# Mutational analysis of a minibinder against a GntR family regulator

The target was a GntR family transcriptional regulator from Paenibacillaceae.

Target sequence: MREGTFSSRKGGGGDMQEELFARIRADDLAEKAYGRLKRAITMNAIQPGERIDMNALLERWGVSRTPLKDAVARLEAEGLVTVKPKVGTFATPITRQDMLELIRLRLLLEGGSCKEIAAHATEAHRKALRALLERLDEEMAKGADAFDFMRFNELDAAFHQTLVDAAGSRKLSEVYRSLNFHAQSARYNYDRFEERRALTKRDHYEMAEALERRDAERLEAVVRRHIASGKDRLLSEGE

Starting minibinder sequence: SAREEVRELAAEPPGISQRAGLFLLVVALEDGLSEDEAVDALAEVLKNADPSGSSVERVFRSLDLLDEIIER

This is the structural model for those sequences.
């Protein structure tokens, strides 16, 4: 049974405080369950394609079914979990081929939009990119054990999404976001990111500089080089 | 480093994978343990690891044990 037996009560007026506490606790537990599941999946403690036993999670983490279901729904929307009705819940499989296909789509969408990005970026977009670079620098400045790859990866995702958003196309932004490339990249490459920190930092600063100058040709060259280095590494590491 | 020590601890007997060990290290650090405290906690977790069940079940049991150690 979960901490406190709150599932059995539905309030009249006298129970409003207990229902509020139960709701607050459920929200905290849902966020904690989400965060821990996301880390376990992205760090491959739960491997691609593995079944996630929902009943075992309920018993071991002391969460109720509702917060865990909410956490799993968020992970499914992010492409990290696949729920197959009447079959089970799985860490979504991802292969090297899947990553190569995602890189190709990223080249088409992000690389192909650089003219529009340079033409349409607002000062608000440029300011947001600079703020994200500062946060990325803060995370990269940490020592190896204090460095949080998931937090860095979320900031990197926000940087590239902001860059794409600057093209001024709502549909482009929606399609690019749906790739969820950075979450899948974290799962596939989490052990090797530290080796590439310096190149990632250099590329991000060059992109921001090119955008400051509205230099579409330079922006496209840097974006394509940045994405292509990930493709070349995948091809050289395995077959 | 703490990551290297955890990899070595997880390389020994059956229980959890090296990746699961690194995941537990990150959880311990997030919960406020120092690097030395986190490595010590994981050593205790792995010493008491039950190798039965699926790899996912072993990860969750290890996480429960880690939470108990941290609360002490």
């Amino acid at each position: 049974m979960r901490e406190g037996t709150f599932s059995s009560r539905k309030g009249g007026g006298g129970d409003m405080q207990e229902e509020l506490f139960a709701r607050i606790r459920a929200d905290d537990l849902a966020e904690k369950a989400y965060g821990r599941l996301k880390r376990a999946i992205t760090m491959n403690a739960i491997q691609p394609g593995e079944r996630i036993d929902m009943n075992a999670l309920l018993e071991r983490w002391g969460v109720s079914r509702t917060p865990l279901k909410d956490a799993v729904a968020r992970l499914e929307a992010e492409g990290l979990v696949t729920v197959k009705p009447k079959v089970g819940t799985f860490a979504t499989p991802i292969t090297r081929q899947d990553m190569l296909e995602l890189i190709r789509l990223r080249l088409l969408l992000e690389g192909g939009s650089c003219k529009e990005i340079a033409a349409h970026a607002t000062e608000a977009h440029r300011k947001a990119l600079r703020a994200l670079l500062e946060r990325l620098d803060e995370e990269m400045a940490k020592g190896a054990d204090a460095f949080d790859f998931m937090r860095f990866n979320e900031l990197d995702a926000a940087f590239h999404q902001t860059l794409v958003d600057a093209a001024g196309s709502r549909k482009l932004s929606e399609v690019y976001r749906s790739l969820n490339f950075h979450a899948q990249s974290a799962r596939y490459n989490y052990d090797r990111f530290e080796e590439r920190r310096a190149l990632t930092k250099r590329d991000h600063y060059e992109m921001a500089e090119a955008l400051e100058r509205r230099d579409a040709e330079r922006l496209e060259a840097v974006v394509r080089r940045h994405i292509a280095s990930g493709k070349d590494r995948l091809l050289s590491e395995g077959e | 480093s703490a990551r290297e020590e955890v990899r070595e601890l997880a390389a020994e007997p059956p229980g959890i994978s090296q990746r699961a060990g690194l995941f537990l290290l990150v959880v311990a650090l997030e919960d406020g343990l120092s690097e030395d405290e986190a490595v010590d906690a994981l050593a205790e977790v792995l010493k008491n690891a039950d190798p039965s069940g699926s790899s996912v079940e072993r990860v969750f049991r290890s996480l429960d044990l880690l939470d108990e150690i941290i609360e002490r």

All structures and effects on binding were computed predictions, not measurements.

## Round 1

Arg19Thr/Phe60Asp replaced a binder arginine lying against target Asn44 and Tyr190, and a phenylalanine contacting target Leu37, Ile46, Leu57 and Trp61. Binding was expected to fall, and the starting design was kept. Asp60 formed a salt bridge with target Arg60 and Thr19 a hydrogen bond to target Asn44, but these probably could not offset the lost packing.

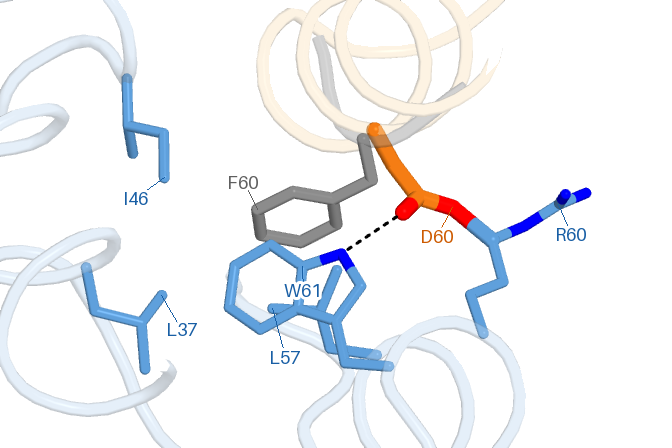
Phe60Asp (old side chain gray, new orange) among target Leu37, Ile46, Leu57, Arg60 and Trp61 (blue). These views use one predicted model apiece and draw its polar contacts as dashes; the text goes by what most predictions agree on, which may be fewer bonds.

## Round 2

Glu57Trp/Asp64Glu altered two binder acids, one near the like-charged target Asp53, the other paired with target Arg60. The combination was predicted to be highly detrimental. No reliable complex emerged, leaving the cause unresolved.

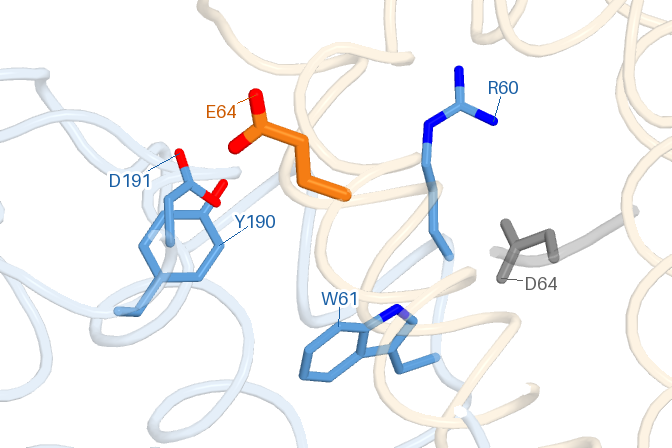
Asp64Glu, overlaid on the earlier pose, with target Arg60 and Trp61.

## Round 3

Phe23Lys/Leu63Met/Asp64Tyr changed the binder's ring against target Arg39, Ala40, Met43 and Ala45, its leucine against Arg36 and Trp61, and its partner for Arg60. The modelled hold was far looser than that of the best design so far, with no dependable pose. Placing lysine beside target Arg39 and removing an acid may both have contributed.

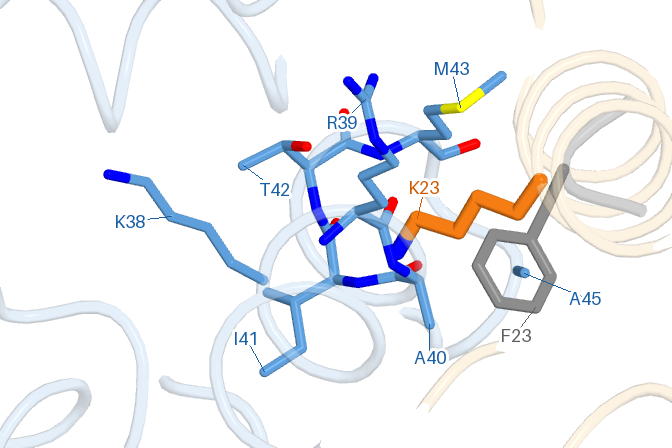
Phe23Lys, overlaid on the earlier pose, with target Arg39, Ala40, Met43 and Ala45.

## Round 4

Phe23Gln/Phe60Tyr replaced the binder's rings at the target's Met43 and Leu57 patches. The variant was judged probably a much worse binder. It could not be placed reliably, perhaps because both mutations brought polar groups onto largely nonpolar surfaces.

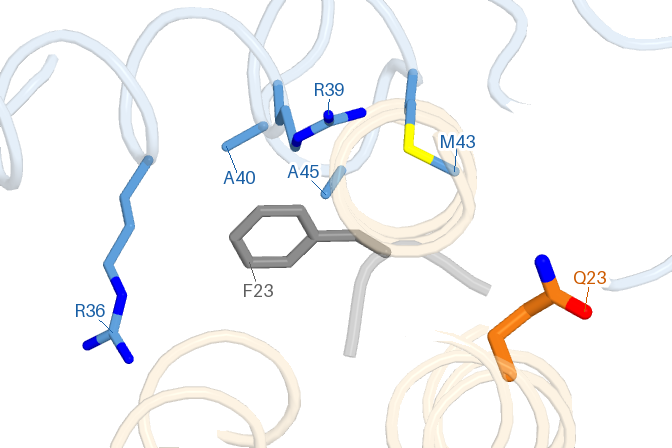
Phe23Gln, overlaid on the earlier pose, with target Arg39 and Met43.

## Round 5

Val56Ala/Arg61Gln shortened a binder valine touching target Ile46 and Glu50 and neutralized an arginine beside target Arg60. The model expected binding to rise, and both mutations were carried forward. Ala56 and Gln61 preserved the packing, while the binder backbone at Ser55 and Ala56 gained hydrogen bonds to target Glu50. A closer approach, reduced charge repulsion or both could explain the gain.

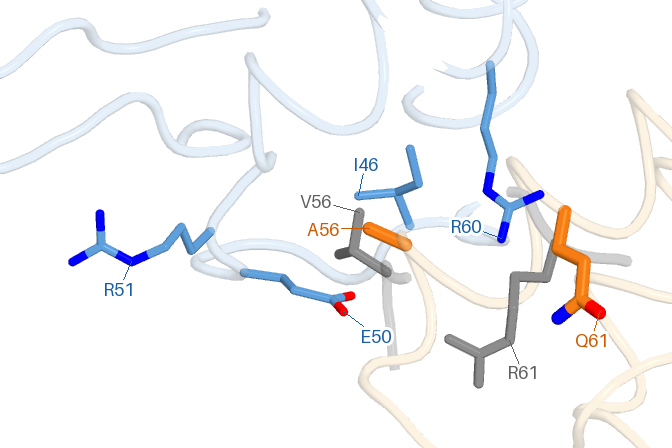
Val56Ala/Arg61Gln with target Ile46, Glu50 and Arg60.

## Round 6

Ala56Met/Gln61Arg/Leu63Asp changed binder residues contacting, in turn, target Ile46 and Glu50, Arg60, and Arg36 and Trp61. It was predicted to harm binding severely. No trustworthy pose resulted; crowding, restored repulsion and the loss of a nonpolar contact were all plausible causes.

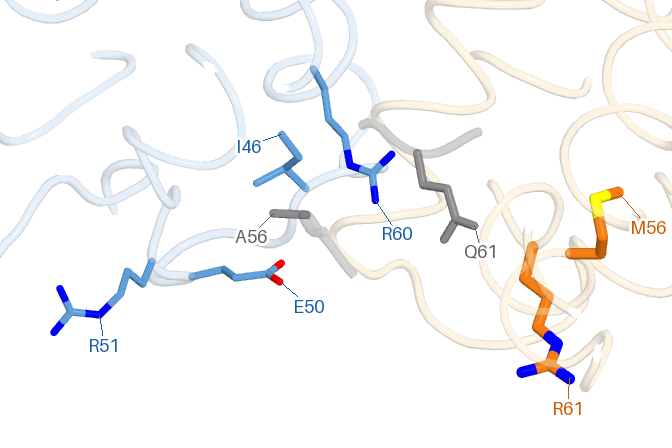
Ala56Met/Gln61Arg, overlaid on the earlier pose, with target Ile46, Glu50 and Arg60.

## Round 7

Leu22Asp/Phe60Ile replaced a binder leucine grazing target Met43 and the ring contacting target Leu37, Ile46, Ile52, Leu57 and Trp61. The predicted hold was firmer, and this became the best design so far. Ile60 lay against target Ala56, Leu57, Arg60 and Trp61, its backbone hydrogen-bonding to Trp61, while binder Val59 reached target Ile46. Asp22 stayed peripheral, so the smaller, branched isoleucine may have seated the helix better, although neither mutation was tested alone.

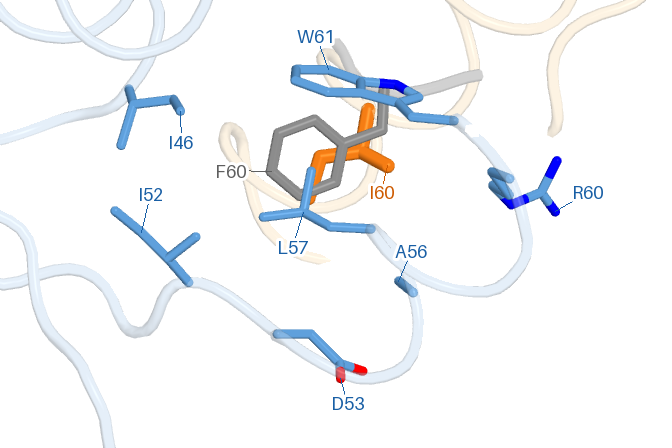
Phe60Ile with target Ile46, Ala56, Leu57, Arg60 and Trp61.

## Round 8

Val26Ser/Glu30Asp altered two binder contacts with target Arg39, one through packing and the other a salt bridge. The change was computed to be roughly neutral and was not kept. Ser26 maintained contact, but the shorter Asp30 lost the bridge. New hydrogen bonds to target Asp145 and Tyr190 may have compensated.

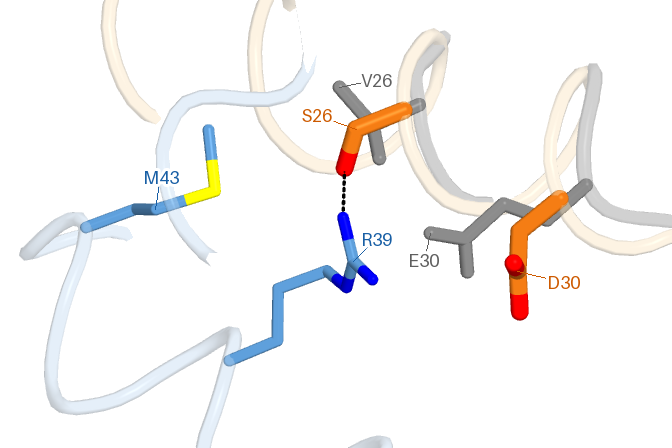
Val26Ser/Glu30Asp with target Arg39 and Met43.

## Round 9

Ala20Met/Ser54Lys/Ala56Leu enlarged binder residues that skimmed target Ala45, skimmed Glu50, and sat against Ile46 and Glu50, respectively. Binding was expected to fall sharply. The complex was poorly defined, possibly because these sites lacked room for larger side chains.

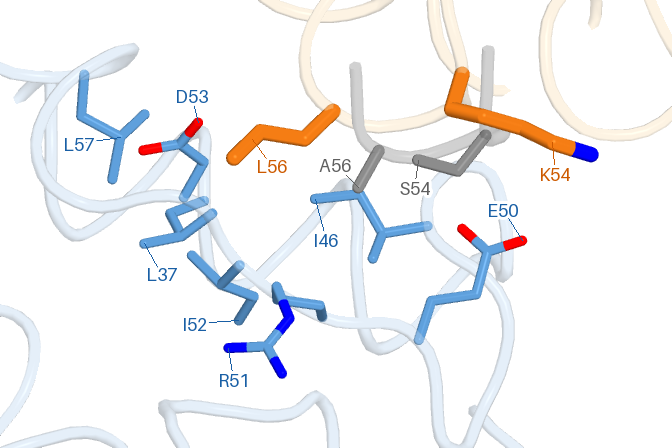
Ser54Lys/Ala56Leu with target Ile46, Glu50 and Ile52.

## Round 10

Val26Ser/Asp64Glu/Ile70Ala changed the binder's valine on target Arg39, its acid paired with target Arg60, and an isoleucine without steady target contact. The set was predicted to be beneficial, and all three were retained. Ser26 and Glu64 kept the same partners, and Ala70 made no lasting contact. Binder Arg3, Arg19 and Asp22 gained hydrogen bonds to target Ala144, Asn44 and Tyr190, respectively, but contacts at the mutated sites did not explain the improvement.

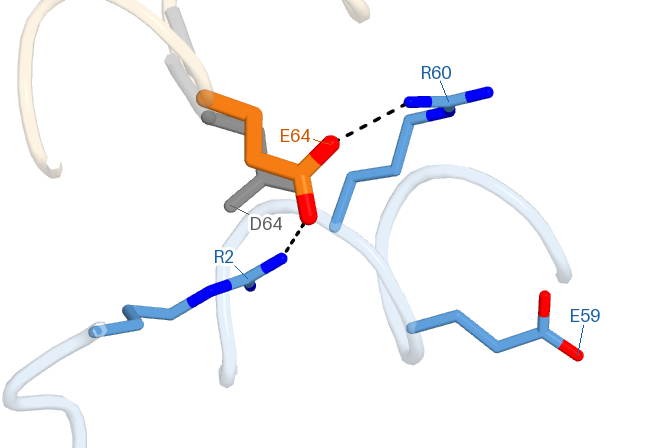
Asp64Glu with target Glu59 and Arg60.

## Round 11

Ala20Val/Glu64Gln altered the binder's alanine near target Ala45 and its salt bridge to target Arg60. Relative to the best design so far, the computed hold was much looser. No reliable pose emerged; the lost charge pairing or the added bulk may have been responsible.

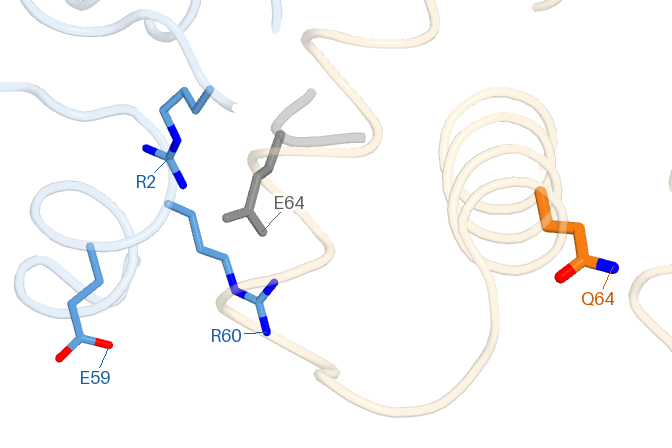
Glu64Gln, overlaid on the earlier pose, with target Glu59 and Arg60.

## Round 12

Phe23Met/Leu63Asp replaced the binder's ring on the target's Met43 patch and its leucine against target Arg36 and Trp61. The prediction indicated a much poorer binder. Its placement was uncertain, perhaps because flexible methionine and charged aspartate could not reproduce the original nonpolar packing.

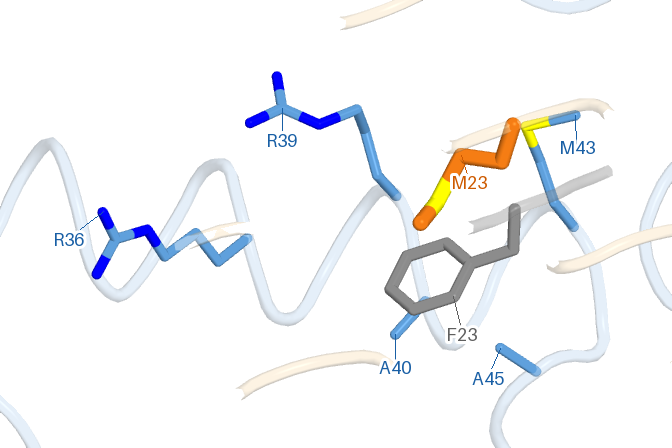
Phe23Met with target Arg39, Ala40, Met43 and Ala45.

## Round 13

Glu35Arg/Ile60Leu changed a binder acid grazing target Asp145 and the isoleucine spanning target Ala56, Leu57, Arg60 and Trp61. The model expected binding to fall. Arg35 gained a salt bridge to target Asp145, but Leu60 retained only target Leu57, suggesting that side-chain shape there outweighed the added charge pair.

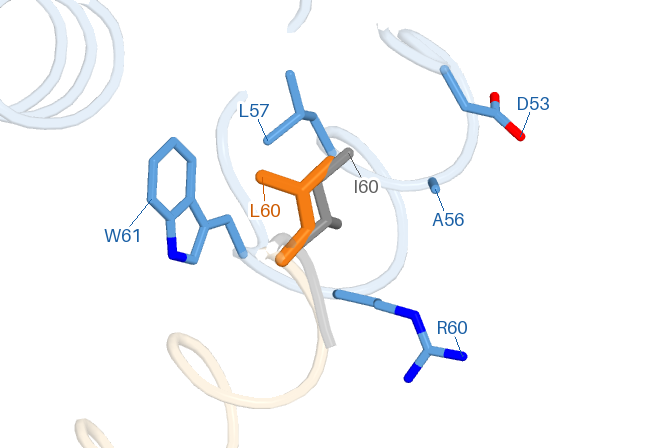
Ile60Leu with target Ala56, Leu57, Arg60 and Trp61.

## Round 14

Asp22Leu/Ser26Leu/Ile60Tyr altered the binder's hydrogen bond to target Tyr190 and its packing at target Arg39 and around Leu57. It was predicted to be strongly detrimental. Leu22 lost the hydrogen bond, Leu26 added target Met43, and Tyr60 shifted toward target Ile46, Ile52 and Asp53. Its departure from target Arg60 and Trp61 may have cost more than the new contacts supplied.

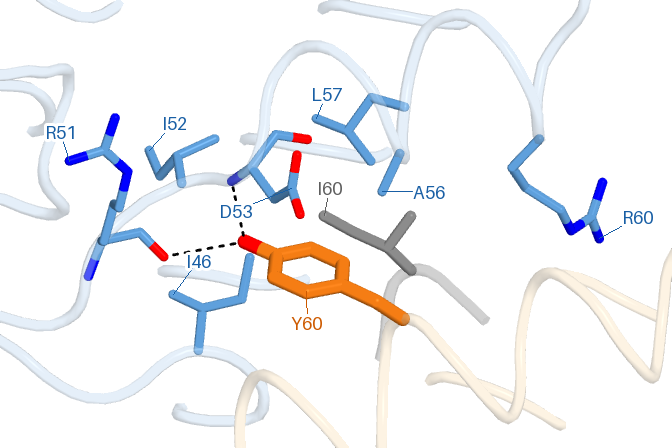
Ile60Tyr with target Ile46, Ile52, Asp53 and Leu57.

## Round 15

Arg3Lys/Val59Tyr replaced a binder arginine engaging target Ala144 and Glu194 and a valine resting on target Ala45 and Ile46. The modelled grip was far looser. Without a dependable pose, crowding by tyrosine and lysine's more limited hydrogen bonding remained only possible explanations.

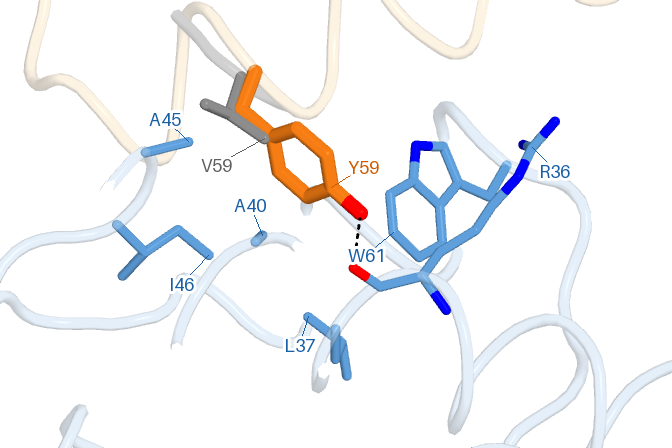
Val59Tyr with target Ala45, Ile46 and Trp61.

## Round 16

Arg19Lys/Ala56Met changed the binder's arginine at target Asn44, Tyr190 and Asp191, and its alanine at target Ile46 and Glu50. The variant was predicted to be a much worse binder. Lys19 kept the salt bridge to target Asp191 but lost the Asn44 hydrogen bond and Tyr190 packing. Met56 reached target Ile52 and Leu57 and may have displaced binder Ile60, which lost target Trp61.

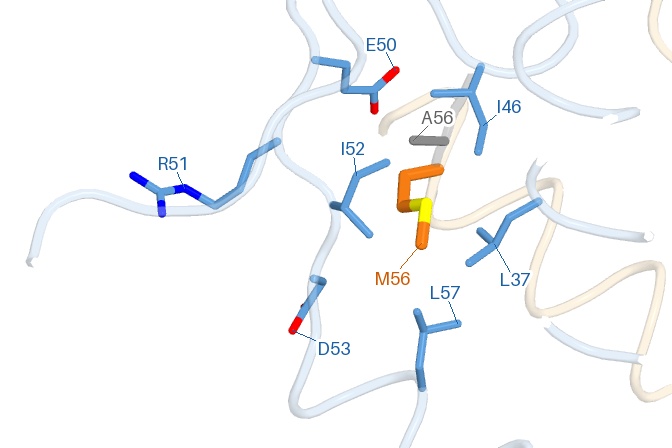
Ala56Met with target Ile46, Glu50, Ile52 and Leu57.

## Round 17

Val27Ala/Glu35Ala/Gln61Tyr altered binder residues that brushed target Arg36 and Arg39, brushed Asp145, and rested on Arg60, respectively. Binding was expected to drop steeply. No reliable complex was obtained, and the modest original contacts did not explain so large an effect.

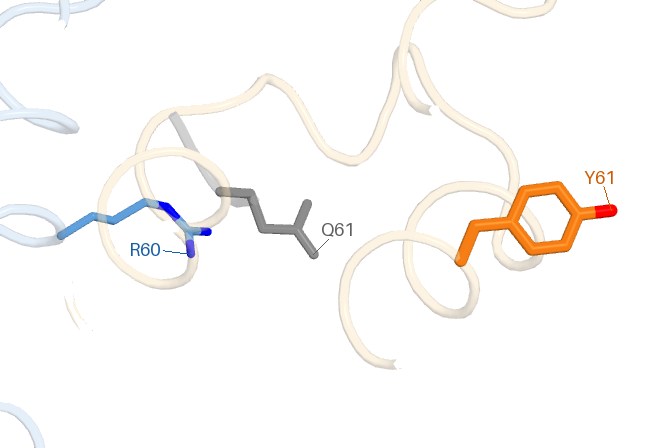
Gln61Tyr, overlaid on the earlier pose, with target Arg60.

## Final design and target preferences

The best design came from round 10. It carried Leu22Asp/Val26Ser/Val56Ala/Phe60Ile/Arg61Gln/Asp64Glu/Ile70Ala, had a confidently modelled interface, and was predicted to bind far better than the starting design.

Final sequence: SAREEVRELAAEPPGISQRAGDFLLSVALEDGLSEDEAVDALAEVLKNADPSGSSAERVIQSLELLDEIAER

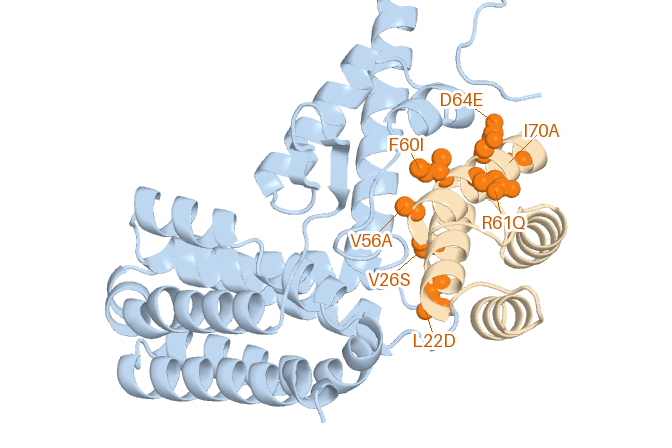
The final complex, with the target pale blue, the binder pale orange and mutated side chains as orange spheres.

Because mutations were always combined, preferences at single positions remained inferences. The predictions favored a nonpolar binder core of Phe23, Val59, Ile60 and Leu63, covering target Met43, Ala45, Ile46, Leu57 and Trp61, with a small alanine at binder position 56. Around this core, binder Glu30, Asp31, Glu64 and Asp67 paired with target Arg36, Arg39 and Arg60, alongside the binder's neutral Gln61. Binder Arg3, Arg19 and Asp22 supplied further polar contacts.

The predictions disfavored variants with larger residues at binder positions 20, 56 or 59, replacements for Phe23 or Leu63, or no acid at position 64. At position 60 they favored isoleucine over aromatic rings, aspartate and even its isomer leucine.